# Side Chains at an Interface: A Minibinder for a Fructose Transporter Subunit

Our target was fructose PTS transporter subunit IIB, from Tissierellia.

Target sequence: MNILAVTSCPLGIVCTNLAKEALEQAAKQANVNIKVETQGIFIENEITSSDIKKAKAVILTNDGPIDGKERFEGLPVIYVSCKDIIQNSLNIIKNIK

Starting binder sequence: DDDEELFELAKRVIRRFVRRNRGNPRLVRLFKRELKDFMRERGMRDEKIRDLERLFDRIMRDD

Backbone model:
Amino acid sequence: MNILAVTSCPLGIVCTNLAKEALEQAAKQANVNIKVETQGIFIENEITSSDIKKAKAVILTNDGPIDGKERFEGLPVIYVSCKDIIQNSLNIIKNIK
Amino acid sequence: DDDEELFELAKRVIRRFVRRNRGNPRLVRLFKRELKDFMRERGMRDEKIRDLERLFDRIMRDD
């Protein structure tokens, strides 16, 4: 199963990167493939149209603006805060079917 | 338990971030300060925050 995530946090680059690492660790534990784009000072690991075609869902942070949300039209979207991701990433991943 | 999971996560992020960005020392110093502030806000004990700081400094020196 392939899922995507975009993390963007107005609290700074730490929260954004902690959330990314938490999602990657939880996905590994749940045997799920994930690609995480970070939108901090600049965009890193940008999600492509090929990635979207393979994905079952996308996780978007709800703490601030995310560039290019229209890319995910037609894909199930899960909104969570960066802090919730850091605290609860495994449950977030497991609840995606 | 929760502090230990967050501590381990922080160590992985420090290693990745510092190694990726050591060519931009202003960015690395900003990250270090924000990491300490974030962990204090989350209630991590000062002893563990100092351990993260020492790891950060060691990786910066280990060019």

Every structure and outcome here was predicted by computation, and none was measured.

## Round 1

The starting binder served as our first template. In its second helix, the substitutions were glutamate 34 to valine and phenylalanine 38 to isoleucine. Glu34 had grazed the target from Leu11 to Val14, while Phe38 had rested on target Val14, Cys15 and Leu18.

The calculation strongly disfavored the pair and found no reliable bound arrangement. Both newcomers branch close to the backbone, which suits helices poorly, so a less stable helix may have compounded the loss of the ring.

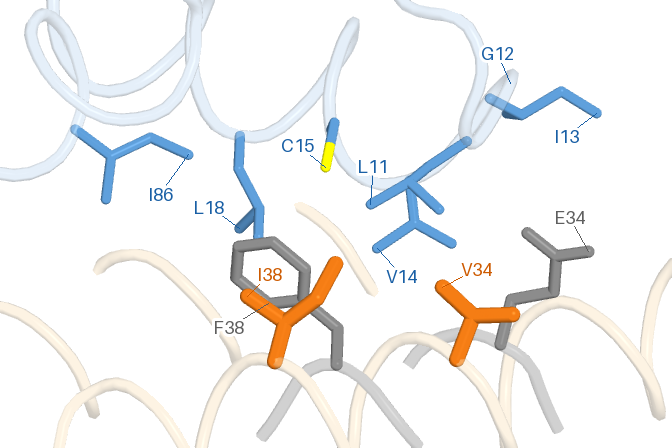
Phenylalanine 38 to isoleucine and glutamate 34 to valine, old side chains gray and new ones orange, with target residues including Val14, Cys15 and Leu18 in blue. Dashes in these pictures mark polar contacts in a single prediction; some don't hold up in repeat predictions, and the text doesn't count them.

## Round 2

Next came valine 13 to methionine in the binder's first helix and phenylalanine 31 to lysine in its second. Val13 had sat against target Asn17, Leu18 and Glu21, and Phe31 against target Ile13 and Val14.

The result was a large predicted loss, and the binder could not be placed with confidence. Lysine may have brought a charge onto a greasy surface, or methionine may have been too long for its space.

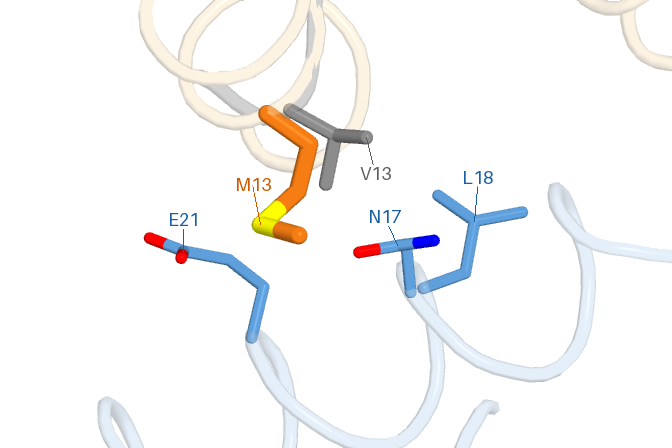
Valine 13 to methionine, overlaid on the template's pose, beside target Asn17, Leu18 and Glu21.

## Round 3

This round changed phenylalanine 17 to glycine, in the first helix, and phenylalanine 38 to valine. The first ring had covered target Ile13, and the second target Val14, Cys15 and Leu18.

This variant was predicted to bind far more weakly. No convincing complex emerged, plausibly because so much nonpolar surface had gone, and glycine also tends to loosen a helix.

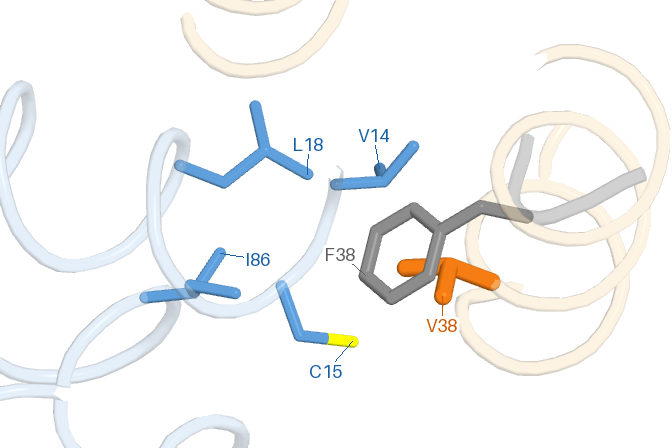
Phenylalanine 38 to valine, facing target Val14, Cys15, Leu18 and Ile86.

## Round 4

Along the second helix, we then had phenylalanine 31 to tyrosine and arginine 42 to glutamate. Phe31 had leaned on target Ile13 and Val14, whereas Arg42 had no regular partner.

The pair was predicted to be neutral, so the template stood. Tyr31 kept the ring's contacts and hydrogen-bonded to target Asn17. Glu42 made a salt bridge to target Lys83 and a hydrogen bond to Gln87. Why no gain? Binder Phe38 slipped off target Val14, and polar contacts may only have repaid the cost of shedding water.

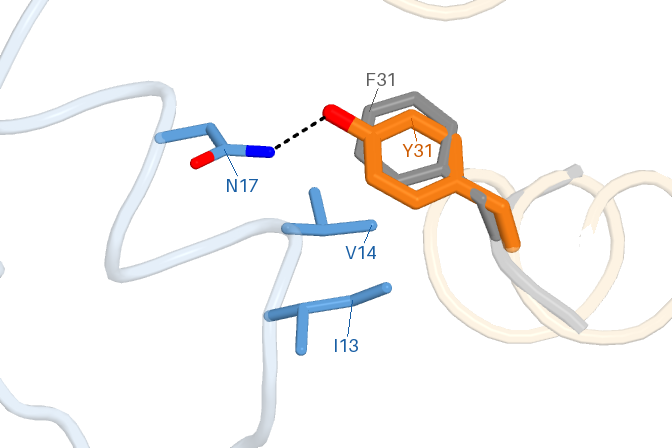
Phenylalanine 31 to tyrosine, with target Ile13, Val14 and Asn17.

## Round 5

Here the substitutions were glutamate 34 to leucine and phenylalanine 38 to tryptophan. Glu34 had skimmed the target around Gly12 and Ile13, and Phe38 had occupied the target's Val14, Cys15 and Leu18 patch.

The combination was computed to be unfavorable. Leu34 merely brushed target Val14, and Trp38 met target Val14, Leu18 and Ile86 but gave up Cys15. The larger ring perhaps fitted less snugly, though losing the glutamate could also have mattered.

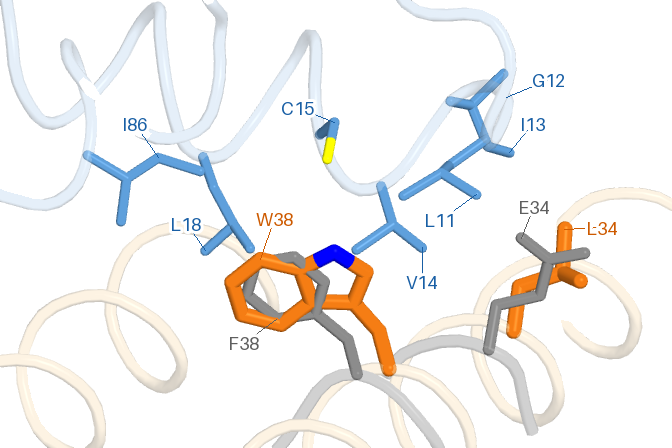
Phenylalanine 38 to tryptophan and glutamate 34 to leucine, near target Val14, Cys15, Leu18 and Ile86.

## Round 6

Phenylalanine 38 to tryptophan appeared again, now with leucine 6 to asparagine in the first helix. Leu6 had made only glancing contact with target Ile86, near the patch under Phe38.

The pair was predicted to be strongly deleterious, leaving no trustworthy pose. The steeper fall than in round 5 might mean that Leu6 helped support the binder's fold, but the two variants also differed at position 34.

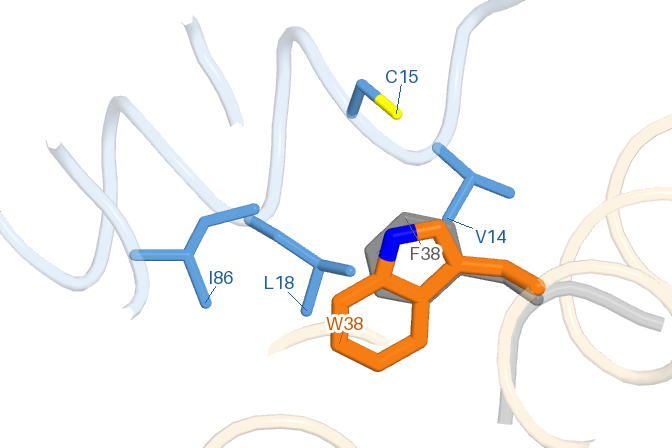
Phenylalanine 38 to tryptophan, among target Val14, Cys15, Leu18 and Ile86.

## Round 7

The next pair was arginine 20 to lysine in the first helix and leucine 30 to arginine in the second. Binder Arg20 had stood near another positive charge, the target's Lys20, and Leu30 had made no lasting contact.

This design was predicted to bind more tightly and became the template. The binder's new Lys20 formed a salt bridge with target Glu44, Arg30 lightly touched target Ile41, and Glu34 settled onto target Val14. Trading repulsion for attraction seemed a likely reason, although neither substitution was tested alone.

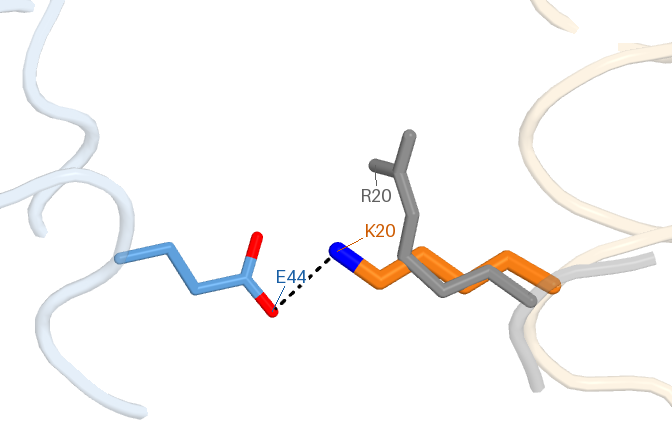
Arginine 20 to lysine, with target Glu44.

## Round 8

The second helix then received leucine 27 to phenylalanine and leucine 35 to lysine. Leu27 had nestled against target Ile13 and Ile41, and Leu35 against target Val14.

A large predicted loss followed, with no dependable model of the complex. As in round 2, a lysine had replaced a nonpolar neighbor of Val14, which suggested a penalty for burying charge. Crowding by Phe27 was another possibility.

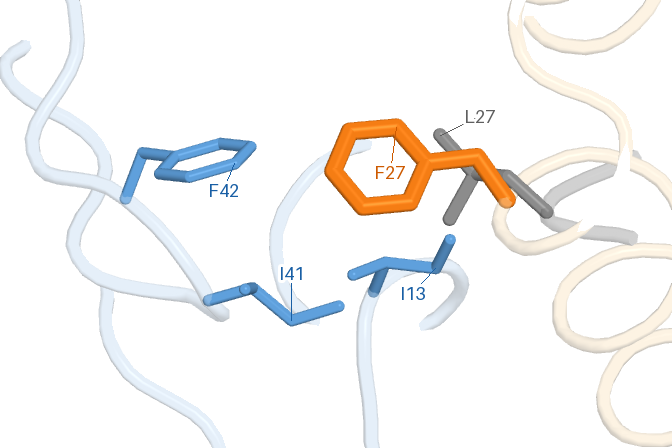
Leucine 27 to phenylalanine, beside target Ile13, Ile41 and Phe42.

## Round 9

This round combined phenylalanine 31 to valine with glutamate 34 to arginine. Phe31 had covered target Ile13 and Val14. In this template, Glu34 had touched Val14 and hydrogen-bonded to the backbone of target Ile13.

The variant was heavily disfavored by the calculation, and its placement was uncertain. Ile13 lay at the start of a target helix, where exposed backbone amides generally welcome a negative charge. Arginine probably suited that spot badly, and valine offered less surface than the ring.

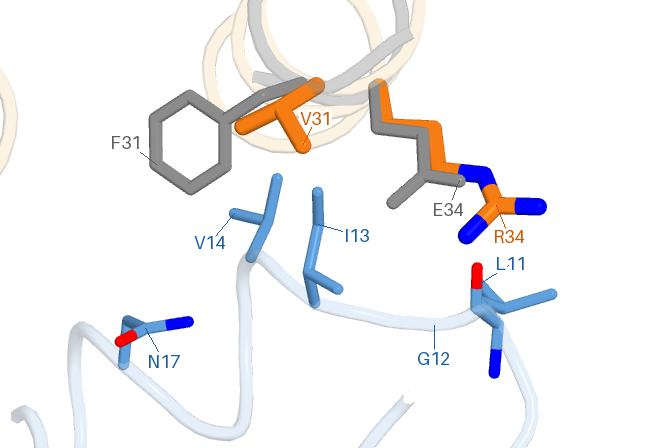
Glutamate 34 to arginine and phenylalanine 31 to valine, overlaid on the template's pose, near target Leu11 through Val14 and Asn17.

## Round 10

Two rings changed together: phenylalanine 31 to leucine and phenylalanine 38 to tyrosine. Phe31 had contacted target Ile13 and Val14, and Phe38 target Val14, Cys15, Leu18 and Ile86.

Predicted binding was essentially unchanged, and the template was retained. Leu31 held both of its partners, while Tyr38 held all but Ile86. Apparently position 31 could manage with a sizable aliphatic side chain, and position 38 with a similar ring.

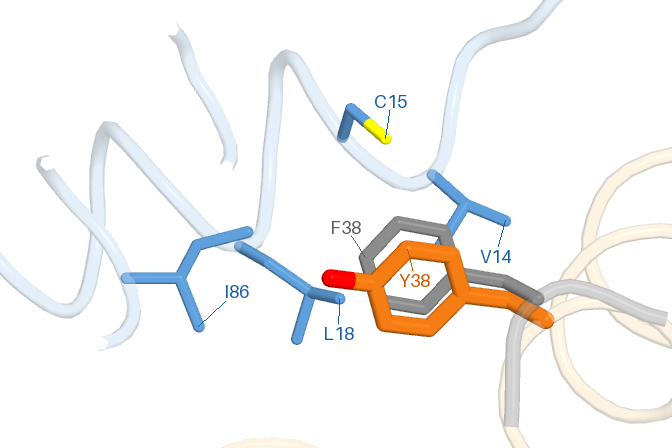
Phenylalanine 38 to tyrosine, against target Val14, Cys15, Leu18 and Ile86.

## Round 11

Then came phenylalanine 17 to tyrosine and arginine 42 to methionine. Phe17 had lain on target Ile13, and Arg42 by now lay against target Lys83.

The calculation favored the pair, and both were carried forward. Tyr17 stayed on Ile13, Met42 contacted target Lys83 and Gln87, and binder Arg30 also reached Ile13. Methionine may have kept a long contact surface while removing a positive charge beside a lysine, but its share could not be separated from the tyrosine's.

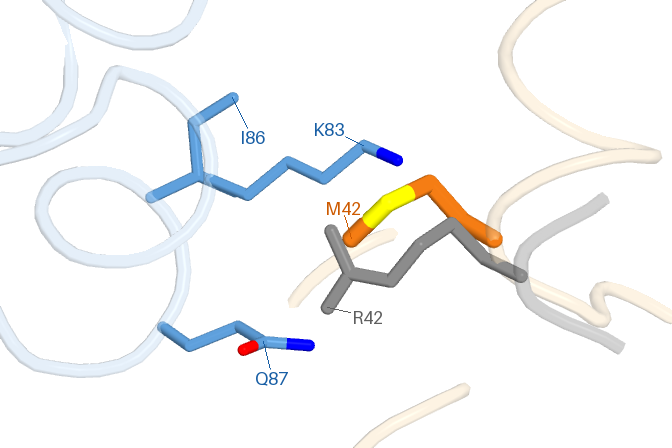
Arginine 42 to methionine, with target Lys83, Ile86 and Gln87.

## Round 12

The substitutions here were lysine 32 to arginine in the second helix and isoleucine 59 to threonine in the third. Neither original residue had consistently touched the target.

They were predicted to be beneficial and joined the template. The new residues made no regular contact either, yet Glu34 gained a hydrogen bond to the backbone of target Val14, and Phe38 reached target Leu11. A subtle shift of the helices was conceivable, but direct contacts offered no explanation.

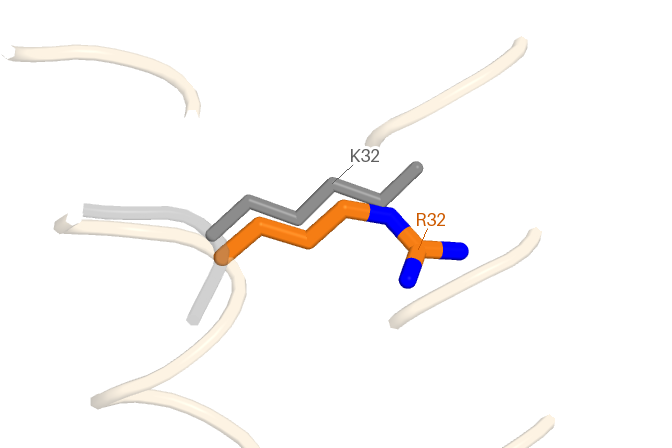
Lysine 32 to arginine, with no target residue near enough to draw.

## Round 13

We next had tyrosine 17 to phenylalanine and arginine 30 to phenylalanine. Tyr17 had been touching target Ile13 and Asn17, and Arg30 target Ile13 and Ile41.

The variant was predicted to bind more weakly. Each phenylalanine retained only Ile13, and Glu34 lost both hydrogen bonds to the target backbone. One reading was that Arg30, a helical turn away, had helped position Glu34, although the missing tyrosine hydroxyl might have contributed.

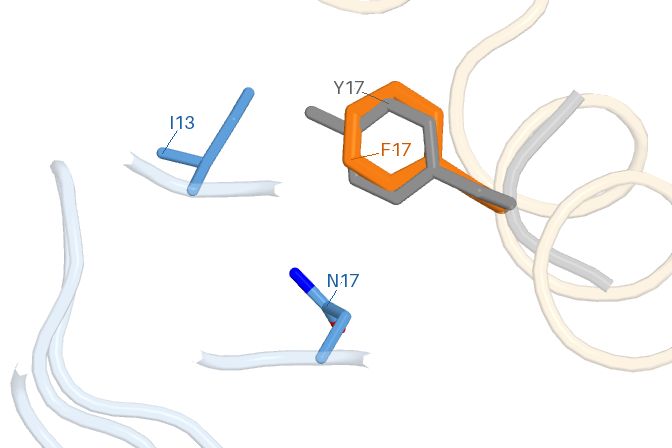
Tyrosine 17 to phenylalanine, beside target Ile13 and Asn17.

## Round 14

This round paired leucine 9 to methionine, in the first helix, with phenylalanine 38 to leucine. Leu9 had met target Leu18, Glu21 and Ala22, while Phe38 had spanned target Leu11, Val14, Cys15, Leu18 and Ile86.

The outcome was a predicted loss. Met9 preserved its contacts, but Leu38 reached only Val14 and Cys15. Although Met42 picked up target Ile86, binder Arg16, Tyr17 and Met39 parted from target Glu24, Asn17 and Leu18, respectively. Leucine was probably too small to bridge the patch.

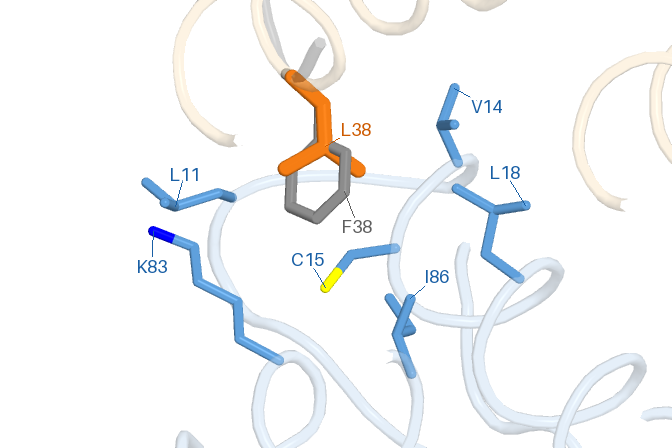
Phenylalanine 38 to leucine, with target residues including Leu11, Val14, Cys15, Leu18 and Ile86.

## Round 15

Phenylalanine 31 to tyrosine returned, this time with glutamate 41 to aspartate in the same helix. Phe31 had rested on target Ile13 and Val14, and Glu41 had just brushed target Leu11 and Lys83.

The pair was computed to be unfavorable. Tyr31 again hydrogen-bonded to target Asn17, and Asp41 formed a salt bridge with Lys83. However, Tyr17 left Asn17, Arg30 left Ile13, and Glu34 lost its bond to the Val14 backbone. As in round 4, new polar contacts seemed to come at the expense of existing ones.

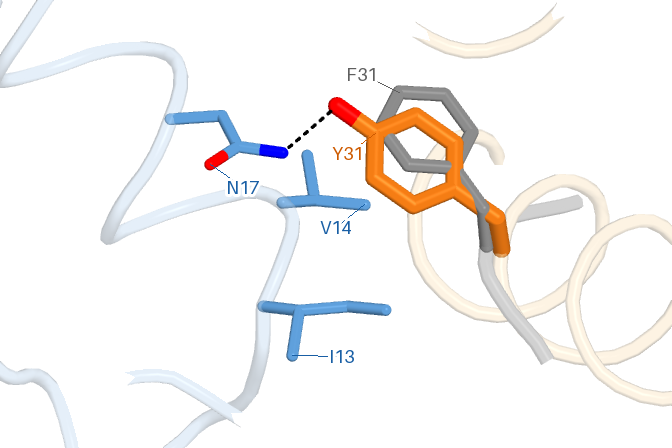
Phenylalanine 31 to tyrosine, near target Ile13, Val14 and Asn17.

## Round 16

The next substitutions were phenylalanine 38 to arginine and methionine 42 to glutamate. Phe38 had covered the target's nonpolar patch around Cys15 and Leu18, and Met42 had lain along target Lys83 and Gln87.

These were predicted to be deleterious. Arg38 held only target Leu11 and Val14, Glu42 scarcely reached its neighbors, and binder Met39 came off Leu18. Glutamate 42 had been part of a neutral pair in round 4, so suspicion fell more on the charged replacement for the ring.

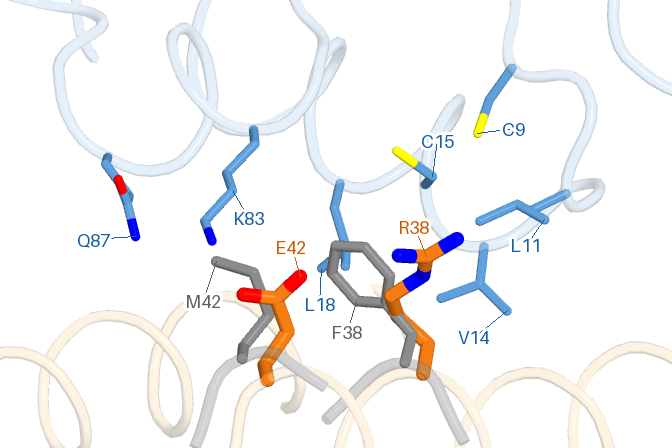
Phenylalanine 38 to arginine and methionine 42 to glutamate, with target residues including Leu11, Val14, Leu18, Lys83 and Gln87.

## Round 17

This round brought isoleucine 14 to threonine in the first helix and arginine 40 to proline in the second. Neither old side chain had a steady partner on the target.

The result was a predicted gain, and this design became the template. Neither newcomer engaged the target. Elsewhere, Arg30 hydrogen-bonded to the backbone of target Leu11, and Glu34 pressed against target Leu11 and Ile13. Tyr17 left target Asn17, and Arg12 eased off target Glu21 while keeping its salt bridge. Proline usually disrupts helices and might have adjusted this one's shape, but the cause remained unclear.

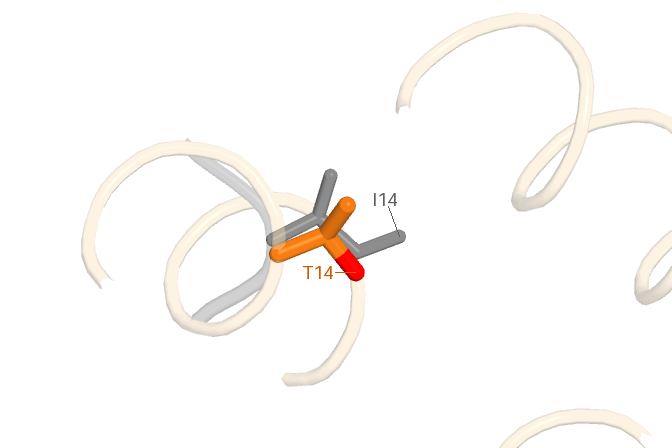
Isoleucine 14 to threonine, with no target residue close enough to show.

## The resulting design and what the predictions favored

The round 17 design was the best overall, strongly favored over the start by the calculation. It carried Lys20 and Arg30 from round 7, Tyr17 and Met42 from round 11, Arg32 and Thr59 from round 12, and Thr14 and Pro40 from round 17.

Final binder sequence: DDDEELFELAKRVTRRYVRKNRGNPRLVRRFRRELKDFMPEMGMRDEKIRDLERLFDRTMRDD

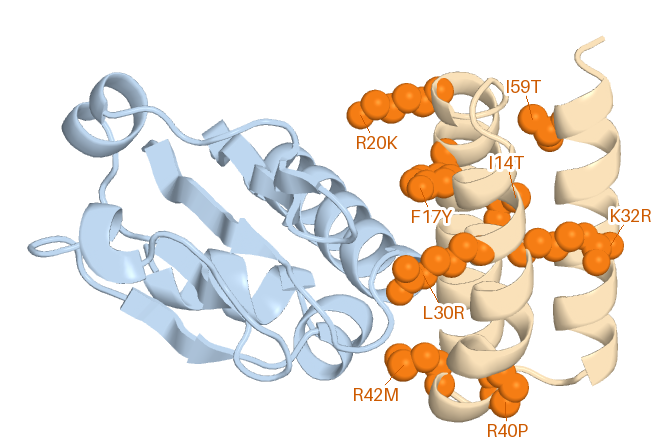
The whole final complex, with the target pale blue, the binder pale orange and side chains that differ from the start as orange spheres.

So what did this target want? The predictions favored nonpolar cover for its Ile13, Val14, Cys15 and Leu18. On the binder, that meant phenylalanine at 38, with tyrosine tolerated, phenylalanine or leucine at 31, and an aromatic ring at 17. Leu9, Val13, Leu27, Leu35 and Met39 completed that surface.

Around it, the favored designs placed binder Glu34 against the backbone of target Ile13 and Val14, with Arg30 alongside. Positive side chains at binder positions 12, 16 and 20 met the target's Glu21, Glu24 and Glu44. At the other edge, Glu41 paired with target Lys83, beside an uncharged Met42.

The predictions disfavored variants with positive charge at binder positions 31, 34, 35 or 38, or with tryptophan or a smaller aliphatic residue at 38. Extra polar bonds brought no predicted gain in rounds 4 and 15, where existing contacts were lost. Because substitutions always came in pairs, each of these preferences remained an inference, least secure for the positions that made no steady contact with the target.